Substitutions in a nanobody against an Akkermansia PTS EIIA protein

The target is a PTS EIIA type-2 domain-containing protein from Akkermansia, possibly a single domain of it: MENQKPSEDPVADNLQIHVRTFQPSTTQAQALETLTDSMAEVLDDRQLRHIKNAVLLREETQTTYLDHGLAVPHGRTSALDSMQVTVGISPEGVLWPDDSRNAHLIVMLGVPAAMVTGYLTTMQKLLRWHKNAPLGPNGEWTGDEASLLASLQQALQ

The starting nanobody, numbered sequentially along its chain, is: QLQLVESGGGLVQAGGSLRLSCTASGFTSQAGWFRQGPGKEREFVASISSSGTSTYYADSVKGRFTISRDNAKNTLYLQMNSLKSEDTAVYYCATGPGDDTASYVAIFYDYWGKGTRVTVSS

Predicted starting complex, target first:
Amino acid sequence: MENQKPSEDPVADNLQIHVRTFQPSTTQAQALETLTDSMAEVLDDRQLRHIKNAVLLREETQTTYLDHGLAVPHGRTSALDSMQVTVGISPEGVLWPDDSRNAHLIVMLGVPAAMVTGYLTTMQKLLRWHKNAPLGPNGEWTGDEASLLASLQQALQ
Amino acid sequence: QLQLVESGGGLVQAGGSLRLSCTASGFTSQAGWFRQGPGKEREFVASISSSGTSTYYADSVKGRFTISRDNAKNTLYLQMNSLKSEDTAVYYCATGPGDDTASYVAIFYDYWGKGTRVTVSS
Repeated sequence: MENQKPSEDPVADNLQIHVRTFQPSTTQAQALETLTDSMAEVLDDRQLRHIKNAVLLREETQTTYLDHGLAVPHGRTSALDSMQVTVGISPEGVLWPDDSRNAHLIVMLGVPAAMVTGYLTTMQKLLRWHKNAPLGPNGEWTGDEASLLASLQQALQ
Repeated sequence: QLQLVESGGGLVQAGGSLRLSCTASGFTSQAGWFRQGPGKEREFVASISSSGTSTYYADSVKGRFTISRDNAKNTLYLQMNSLKSEDTAVYYCATGPGDDTASYVAIFYDYWGKGTRVTVSS
């Protein structure tokens, strides 16, 4: 048996990451809905309802806008079996109203409630990646969707 | 449903002391205090592990502030001594998952109170 101690590695090594580019004038609410709806490829309707509610409640509790154009909306729920990652690129920026700042990269995490180490590790890797990412002056991604996907897959593994 | 409620804020003269409290319906994880001064970004103040055995402080408050918790009462405390005008802020208690208390970035805390105002007069 390999596991005398449970692995500290996040299940992020098997993450499917979906990337999309938002249309101009997309609102925060539209962005959050679009990113949760993108999880429909792997989640059923009940799971989608739970993660959507969890993300909205988390955002209302305290903003998930970080800095330099990055927001990390996320939700934790027992309805999920694995971590979900969906990403939005916004060249014009999506206004985060409570912060009066534009998010140009929006990385959404759907997190199983029982997953603690994997969640914390993934978030730490994301923050480290963002510090070193090839971003424009406002935090906008300078490549295309495929290059962002490749960069994030490498960083979050 | 976890709810956090801060209390104990108020007006105090520089050099004085205040004790903040935060009650919750359940405190089973690491917990911390953050603050936001006028026109400033929210910043970390102090954190404490789920067991209460490990504490962490921002450099600006080390030696003046003490974080503690009473798990039987689901209560988090912040004893603030030698207060300075720079300590004027809305103080928020927060809690998040995990036993690793090295995290001092707000994004790691998923549950927050509404805050209590502390004003330090010079």

All structures and binding changes here are a model's predictions, not measurements.

Nanobody Y111 only grazes target T61. Does Y111Q affect how the nanobody binds? It doesn't appear to: predicted binding is about the same, and the starting design remains the current lead. Glutamine also just brushes T61. Nearby contacts shift, with nanobody D110 trading its salt bridge to target R58 for one to R76, but the aromatic ring at 111 seems dispensable.

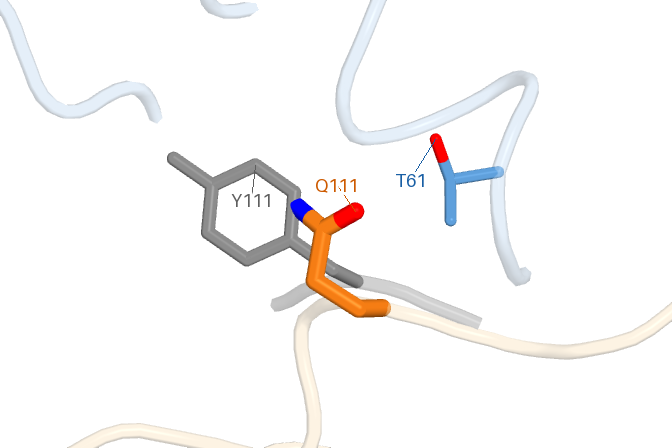
Y111Q beside target T61, with the old side chain in gray, the new one in orange and the target in blue. Here and below, any dashes link polar atoms that lie close in one sampled model; some don't hold up in repeat predictions, and the text doesn't count them.

What's the verdict on P97Q, which replaces a proline resting against target helix residues V116 and Y119? Unfavourable, with weaker predicted binding, so proline stays. Glutamine keeps the contact with target V116 and reaches R76 but loses Y119. The compact, nonpolar proline ring probably suits this patch better than a flexible amide, and it may also stiffen the binding loop.

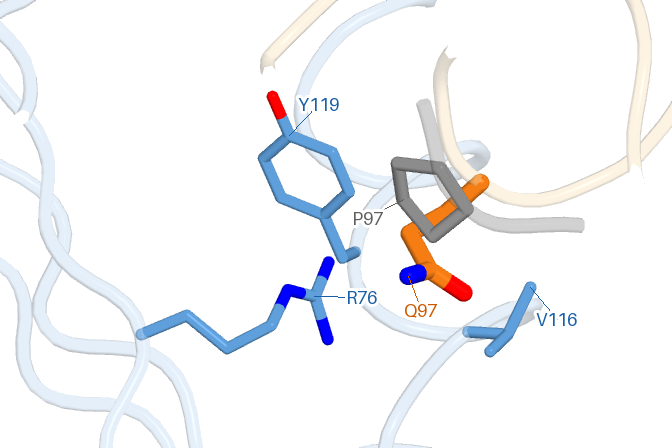
P97Q with target R76, V116 and Y119.

Nanobody G98 lightly touches target V116 and L120. Is G98S bad news for binding? Yes, modelled binding suffers, and the variant is set aside. Serine makes the same faint contacts, and nanobody P97 even gains one with target L120, so the contacts don't explain the loss. The loop may need a backbone shape that glycine adopts more easily.

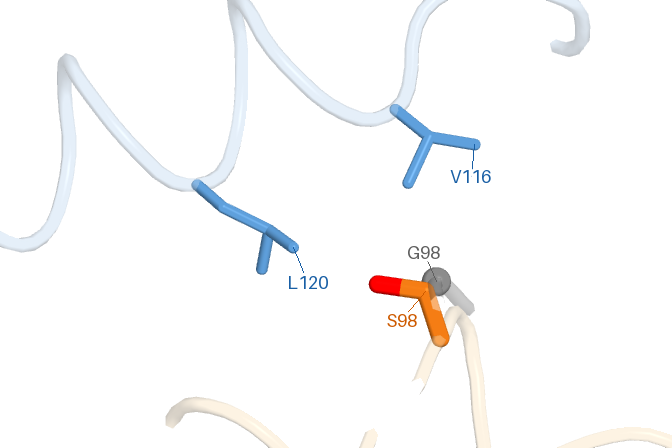
G98S with target V116 and L120.

Nanobody I107 nestles among target T64, L66, H74 and M123. Does I107M make a difference? It seems to: predicted binding weakens sharply, and isoleucine is retained. The model cannot place this variant reliably, so its contacts are unknown. Methionine is also hydrophobic, which suggests that the site depends on the shorter, branched shape of isoleucine.

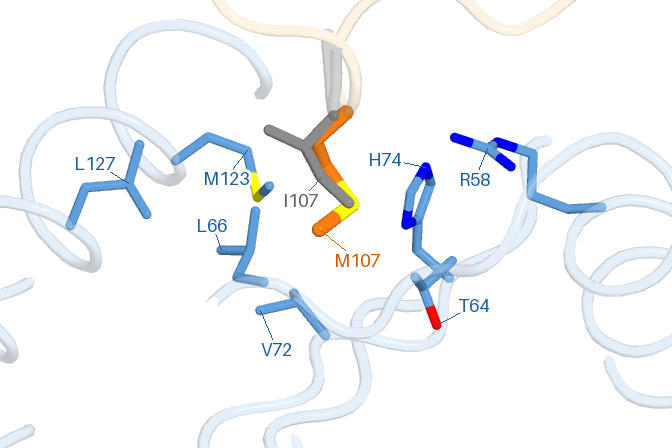
I107M among target residues including T64, L66, H74 and M123.

What's the verdict on F108I, where the phenylalanine lies along target helix residues L120, M123, Q124 and L127? Neutral: computed binding is essentially unchanged, and the current lead stands. Isoleucine covers only L120 and M123. Elsewhere, nanobody T101 settles against target L120, the nanobody I107 backbone hydrogen-bonds to target R58, and nanobody D110 gains a salt bridge to target R76. These additions may offset the smaller hydrophobic footprint.

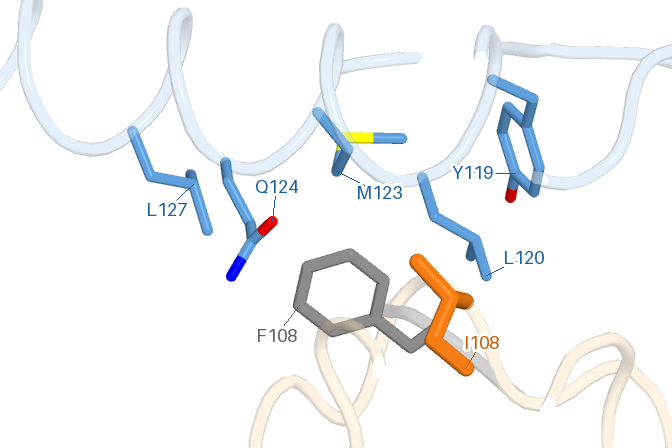
F108I with target Y119, L120, M123, Q124 and L127.

Is F108N, which puts an amide in place of that same ring on target L120, M123, Q124 and L127, bad news? Yes, predicted binding suffers badly, and the substitution is dropped. No dependable bound arrangement emerges. Since isoleucine is tolerated here, the likely requirement is a sizeable nonpolar side chain to cover the target's leucines and methionine, which small, polar asparagine cannot supply.

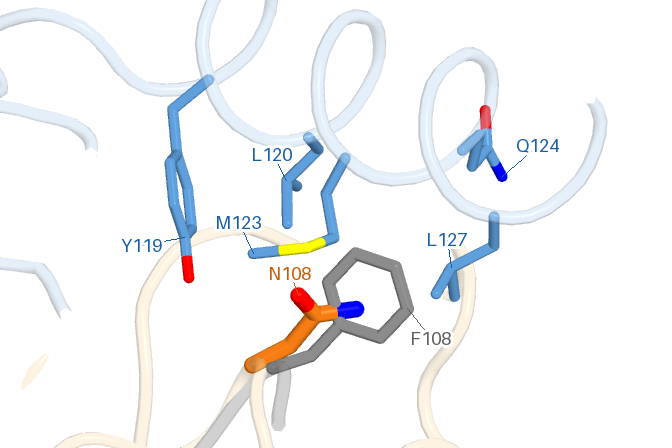
F108N with target Y119, L120, M123, Q124 and L127.

Nanobody Y109 hydrogen-bonds to target R58 through its backbone. Does Y109E affect binding? It seems to: modelled binding is far weaker, so tyrosine stays. The variant's position on the target is uncertain. Glutamate could in principle make the same backbone bond, so that contact doesn't account for the result. The ring may support the loop's shape, or a negative charge may be unwelcome near target E59 and E60.

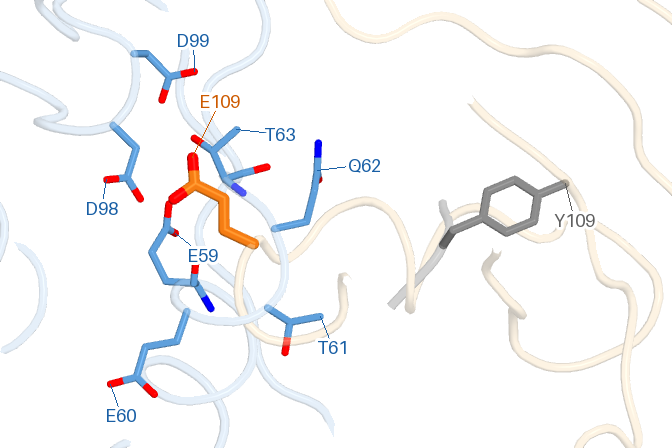
Y109E, laid onto the earlier design's pose, with target residues including E59, E60, T61 and Q62.

Nanobody D110 lies against target R58, forms a salt bridge with it, and hydrogen-bonds to target H74 and Y119. What's the verdict on D110L? Strongly unfavourable, with much weaker predicted binding, and aspartate is kept. The model finds no convincing placement. Leucine has a broadly similar shape but no charge or side-chain hydrogen bonding, so it probably leaves these polar target groups without a partner.

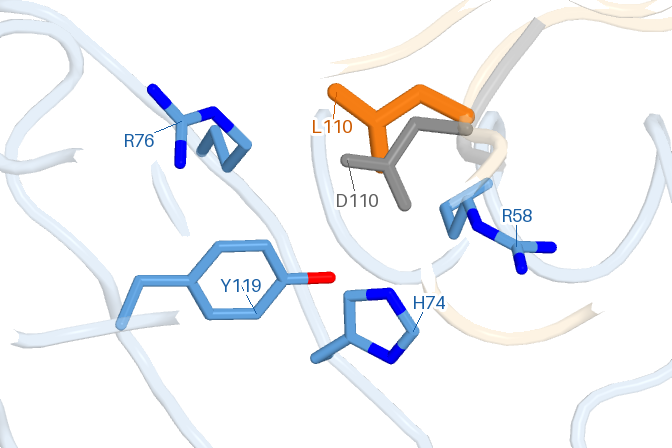
D110L, laid onto the earlier design's pose, with target R58, H74, R76 and Y119.

Is Y111F bad news, given that it removes the hydroxyl from the tyrosine skimming target T61? No, it's neutral news: predicted binding holds about level, and the current lead is unchanged. Phenylalanine touches T61 just as lightly, while the nanobody I107 backbone gains a hydrogen bond to target R58. With glutamine also tolerated, this side chain appears to contribute little.

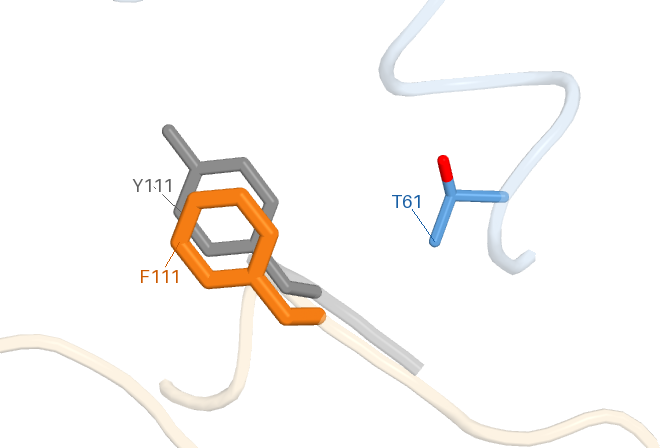
Y111F beside target T61.

Nanobody A102 has no consistent contact with the target. Does A102E change anything? It seems to: predicted binding improves, and this variant becomes the current lead. Glutamate rests against target Q124 and hydrogen-bonds to it. The longer side chain probably spans a gap that alanine cannot, offering an acceptor to the glutamine's amide.

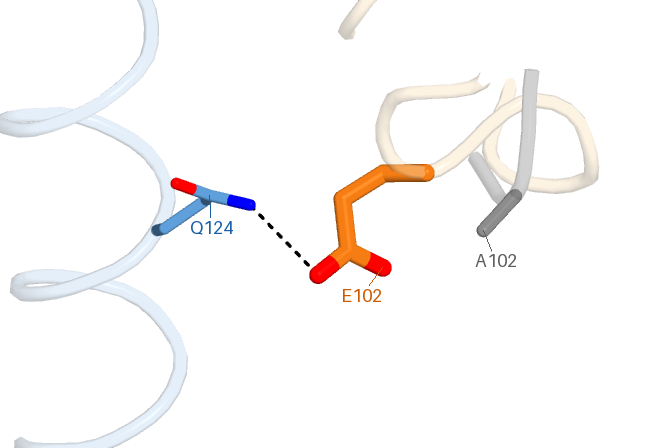
A102E with target Q124, the old nanobody laid onto the new pose.

What's the verdict on D110M, which replaces the current lead's aspartate at target R58, H74 and Y119? Unfavourable, with a large fall in computed binding, so it is not carried forward. Its bound structure is too uncertain to interpret. Methionine is more flexible than leucine, but that apparently cannot make up for the missing salt bridge and hydrogen bonds.

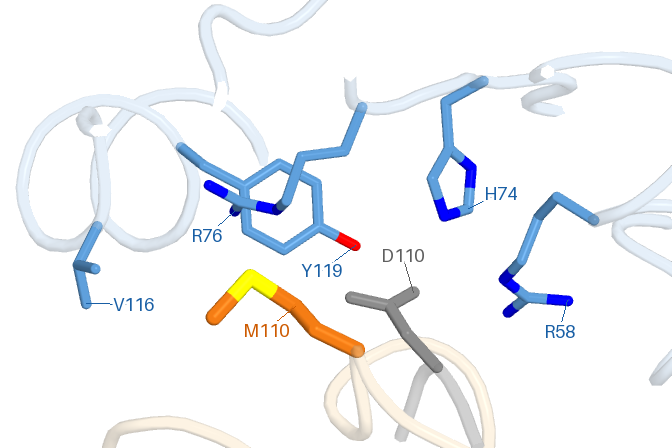
D110M with target R58, H74, R76, V116 and Y119.

Nanobody E102 now leans on target Q124 and hydrogen-bonds to it. Is E102S bad news? Yes, predicted binding suffers greatly, and glutamate stays. Serine scarcely reaches Q124, and although nanobody T101 picks up a hydrogen bond to that residue, it does not appear to compensate. Alanine and serine both trail glutamate, suggesting that reach, and perhaps charge, matters here.

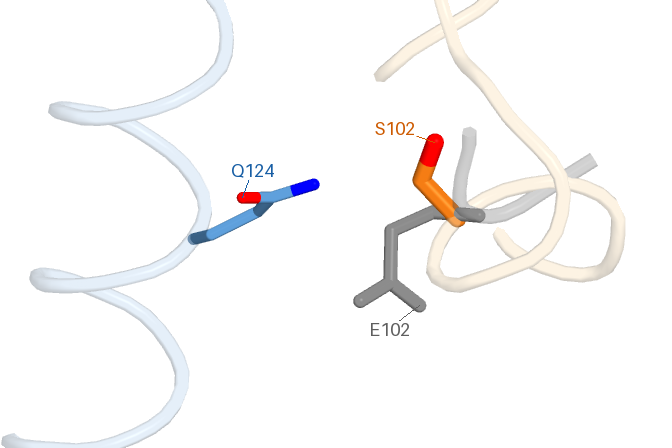
E102S beside target Q124.

Does V105I, at a valine with no lasting target contact, affect binding? It seems to: modelled binding improves, and V105I joins A102E in the current lead. Isoleucine sits against target L127. Its extra carbon probably brings the side chain within reach of this hydrophobic helix residue while preserving valine's branching.

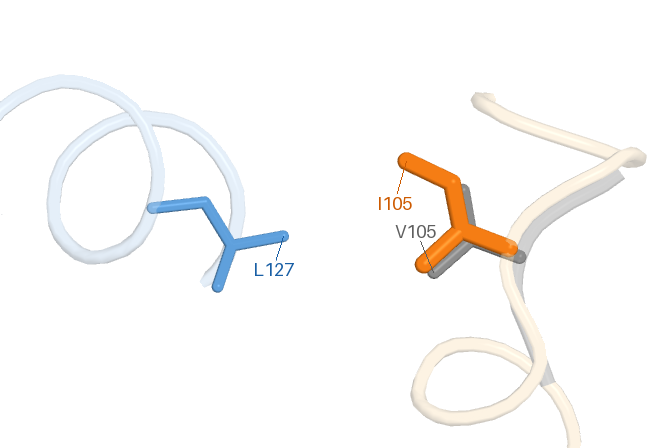
V105I beside target L127.

In the current lead, G98 just brushes target L120. What's the verdict on G98Y? Very unfavourable, with far weaker predicted binding, and glycine is retained. The model does not settle on a trustworthy complex. Serine hurts at this position and bulky tyrosine hurts more, which fits a tight space or a turn that needs glycine.

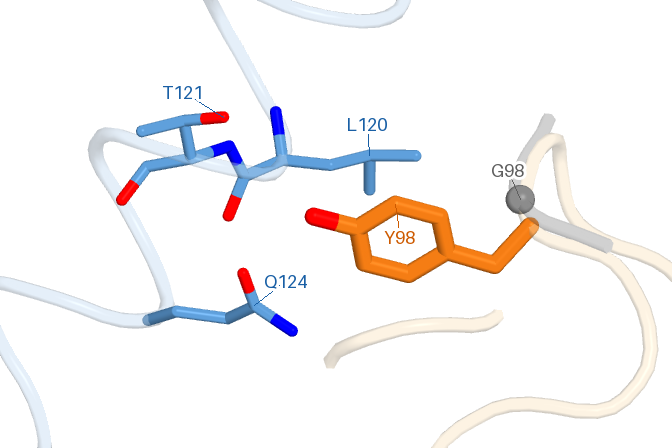
G98Y with target L120, T121 and Q124.

Nanobody D100 makes no stable contact with the target. Is D100T bad news? No, good news: predicted binding rises, and the current lead now carries D100T/A102E/V105I. Threonine presses against target L120, while nanobody T101 and F108 lose their contacts with it. Threonine's methyl group and lack of charge probably make it a better neighbour for leucine than aspartate is.

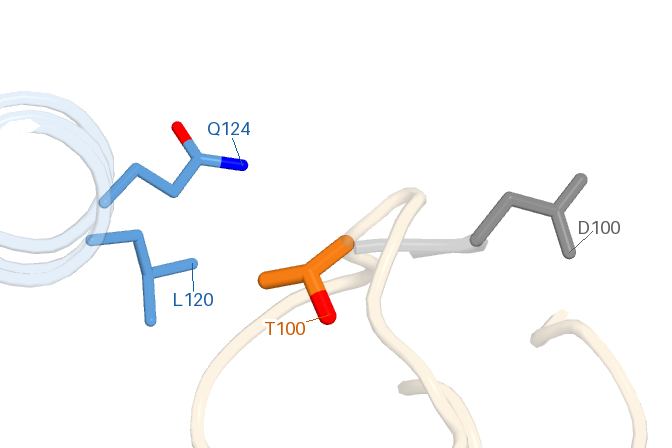
D100T with target L120 and Q124, the old nanobody laid onto the new pose.

Does Y109K matter, at the tyrosine whose backbone bonds to target R58? It seems to: computed binding drops steeply, and the current lead is kept. There is no reliable placement from which to read new contacts. Both charges fare badly here, so simple repulsion is an incomplete explanation. Loss of the ring, perhaps as a support for the loop, would fit both variants.

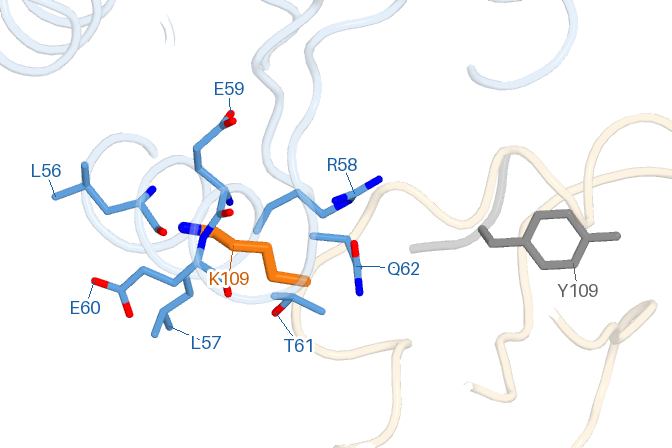
Y109K, laid onto the earlier design's pose, with target residues L56 through Q62.

What's the verdict on I107T, at the isoleucine lodged against target T64, L66, H74 and M123? Unfavourable by a wide margin in predicted binding, so isoleucine stays. Threonine holds only M123. New contacts elsewhere, including a salt bridge from nanobody E102 to target R128, do not rescue it. Threonine is branched but smaller and polar, whereas methionine is nonpolar but unbranched, so the site seems to need both shape and hydrophobic bulk.

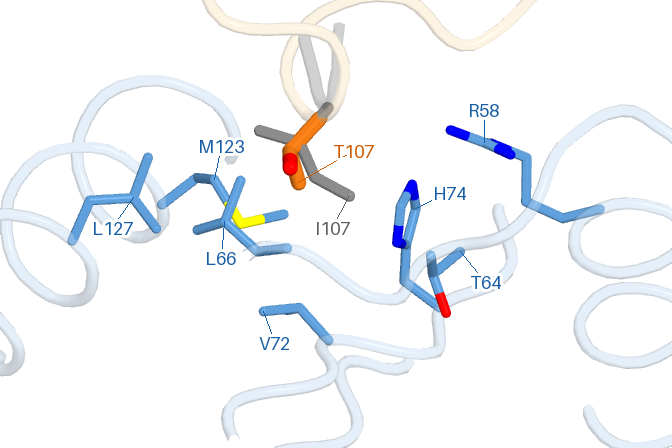
I107T among target residues including T64, L66, H74 and M123.

In the current lead, D110 rests against target R58 and Y119, with a salt bridge to R58 and hydrogen bonds to H74 and Y119. Is D110F bad news? Yes, predicted binding suffers, and aspartate remains. Phenylalanine lies against target R58, H74, G75 and R76, with a backbone hydrogen bond to R58. Its flat ring may partly make up for the lost polar bonds. The drop is milder than for leucine or methionine, though those substitutions are made in earlier leads.

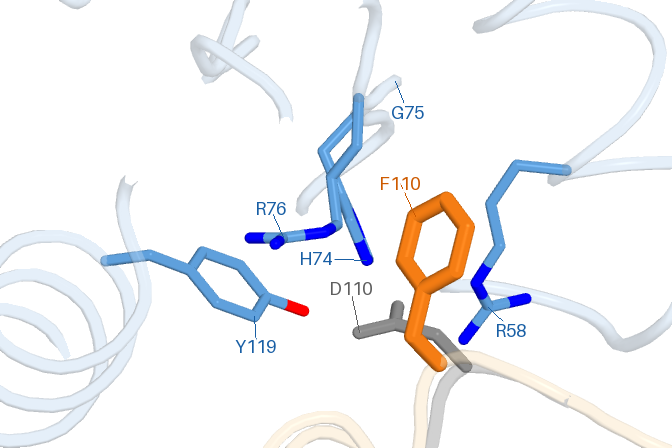
D110F with target R58, H74, G75, R76 and Y119.

The best design overall is D100T/A102E/V105I, which has a confidently modelled interface and is predicted to bind far better than the start: QLQLVESGGGLVQAGGSLRLSCTASGFTSQAGWFRQGPGKEREFVASISSSGTSTYYADSVKGRFTISRDNAKNTLYLQMNSLKSEDTAVYYCATGPGDTTESYIAIFYDYWGKGTRVTVSS

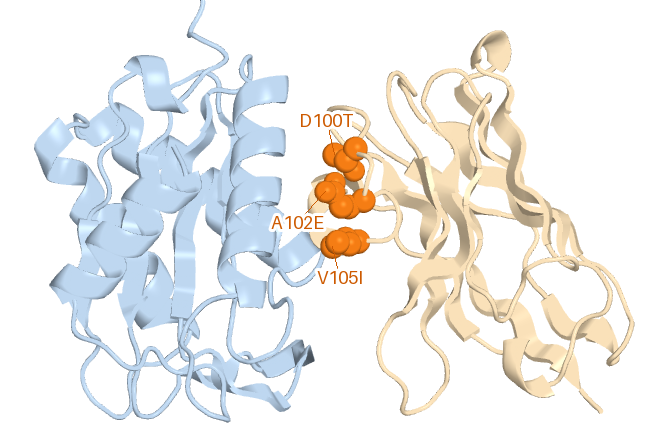
The whole final complex, with the target in pale blue, the nanobody in pale orange and the D100T/A102E/V105I side chains as orange spheres.

Against this target, the predictions favor an interface carried by the nanobody loop spanning positions 97 to 110. Isoleucine at 107 fits against target T64, L66, H74 and M123, and aspartate at 110 partners target R58, H74 and Y119. Position 108 needs a substantial nonpolar side chain, with phenylalanine and isoleucine about equal. Along the target helix, the preferred nanobody residues are proline at 97 for V116 and Y119, threonine at 100 for L120, glutamate at 102 for Q124 and isoleucine at 105 for L127. At the margins, nanobody E41 forms a salt bridge with target R101, while nanobody R42 and W112 meet target Q62, though no variant tests their importance.

The predictions also favor keeping nanobody G98 and Y109, despite their modest contacts, while position 111 tolerates glutamine or phenylalanine. The changes to avoid are glutamine at 97, added bulk at 98, a short side chain at 102, an unbranched or polar one at 107, a small polar one at 108, a charge at 109 and a hydrophobic replacement for D110.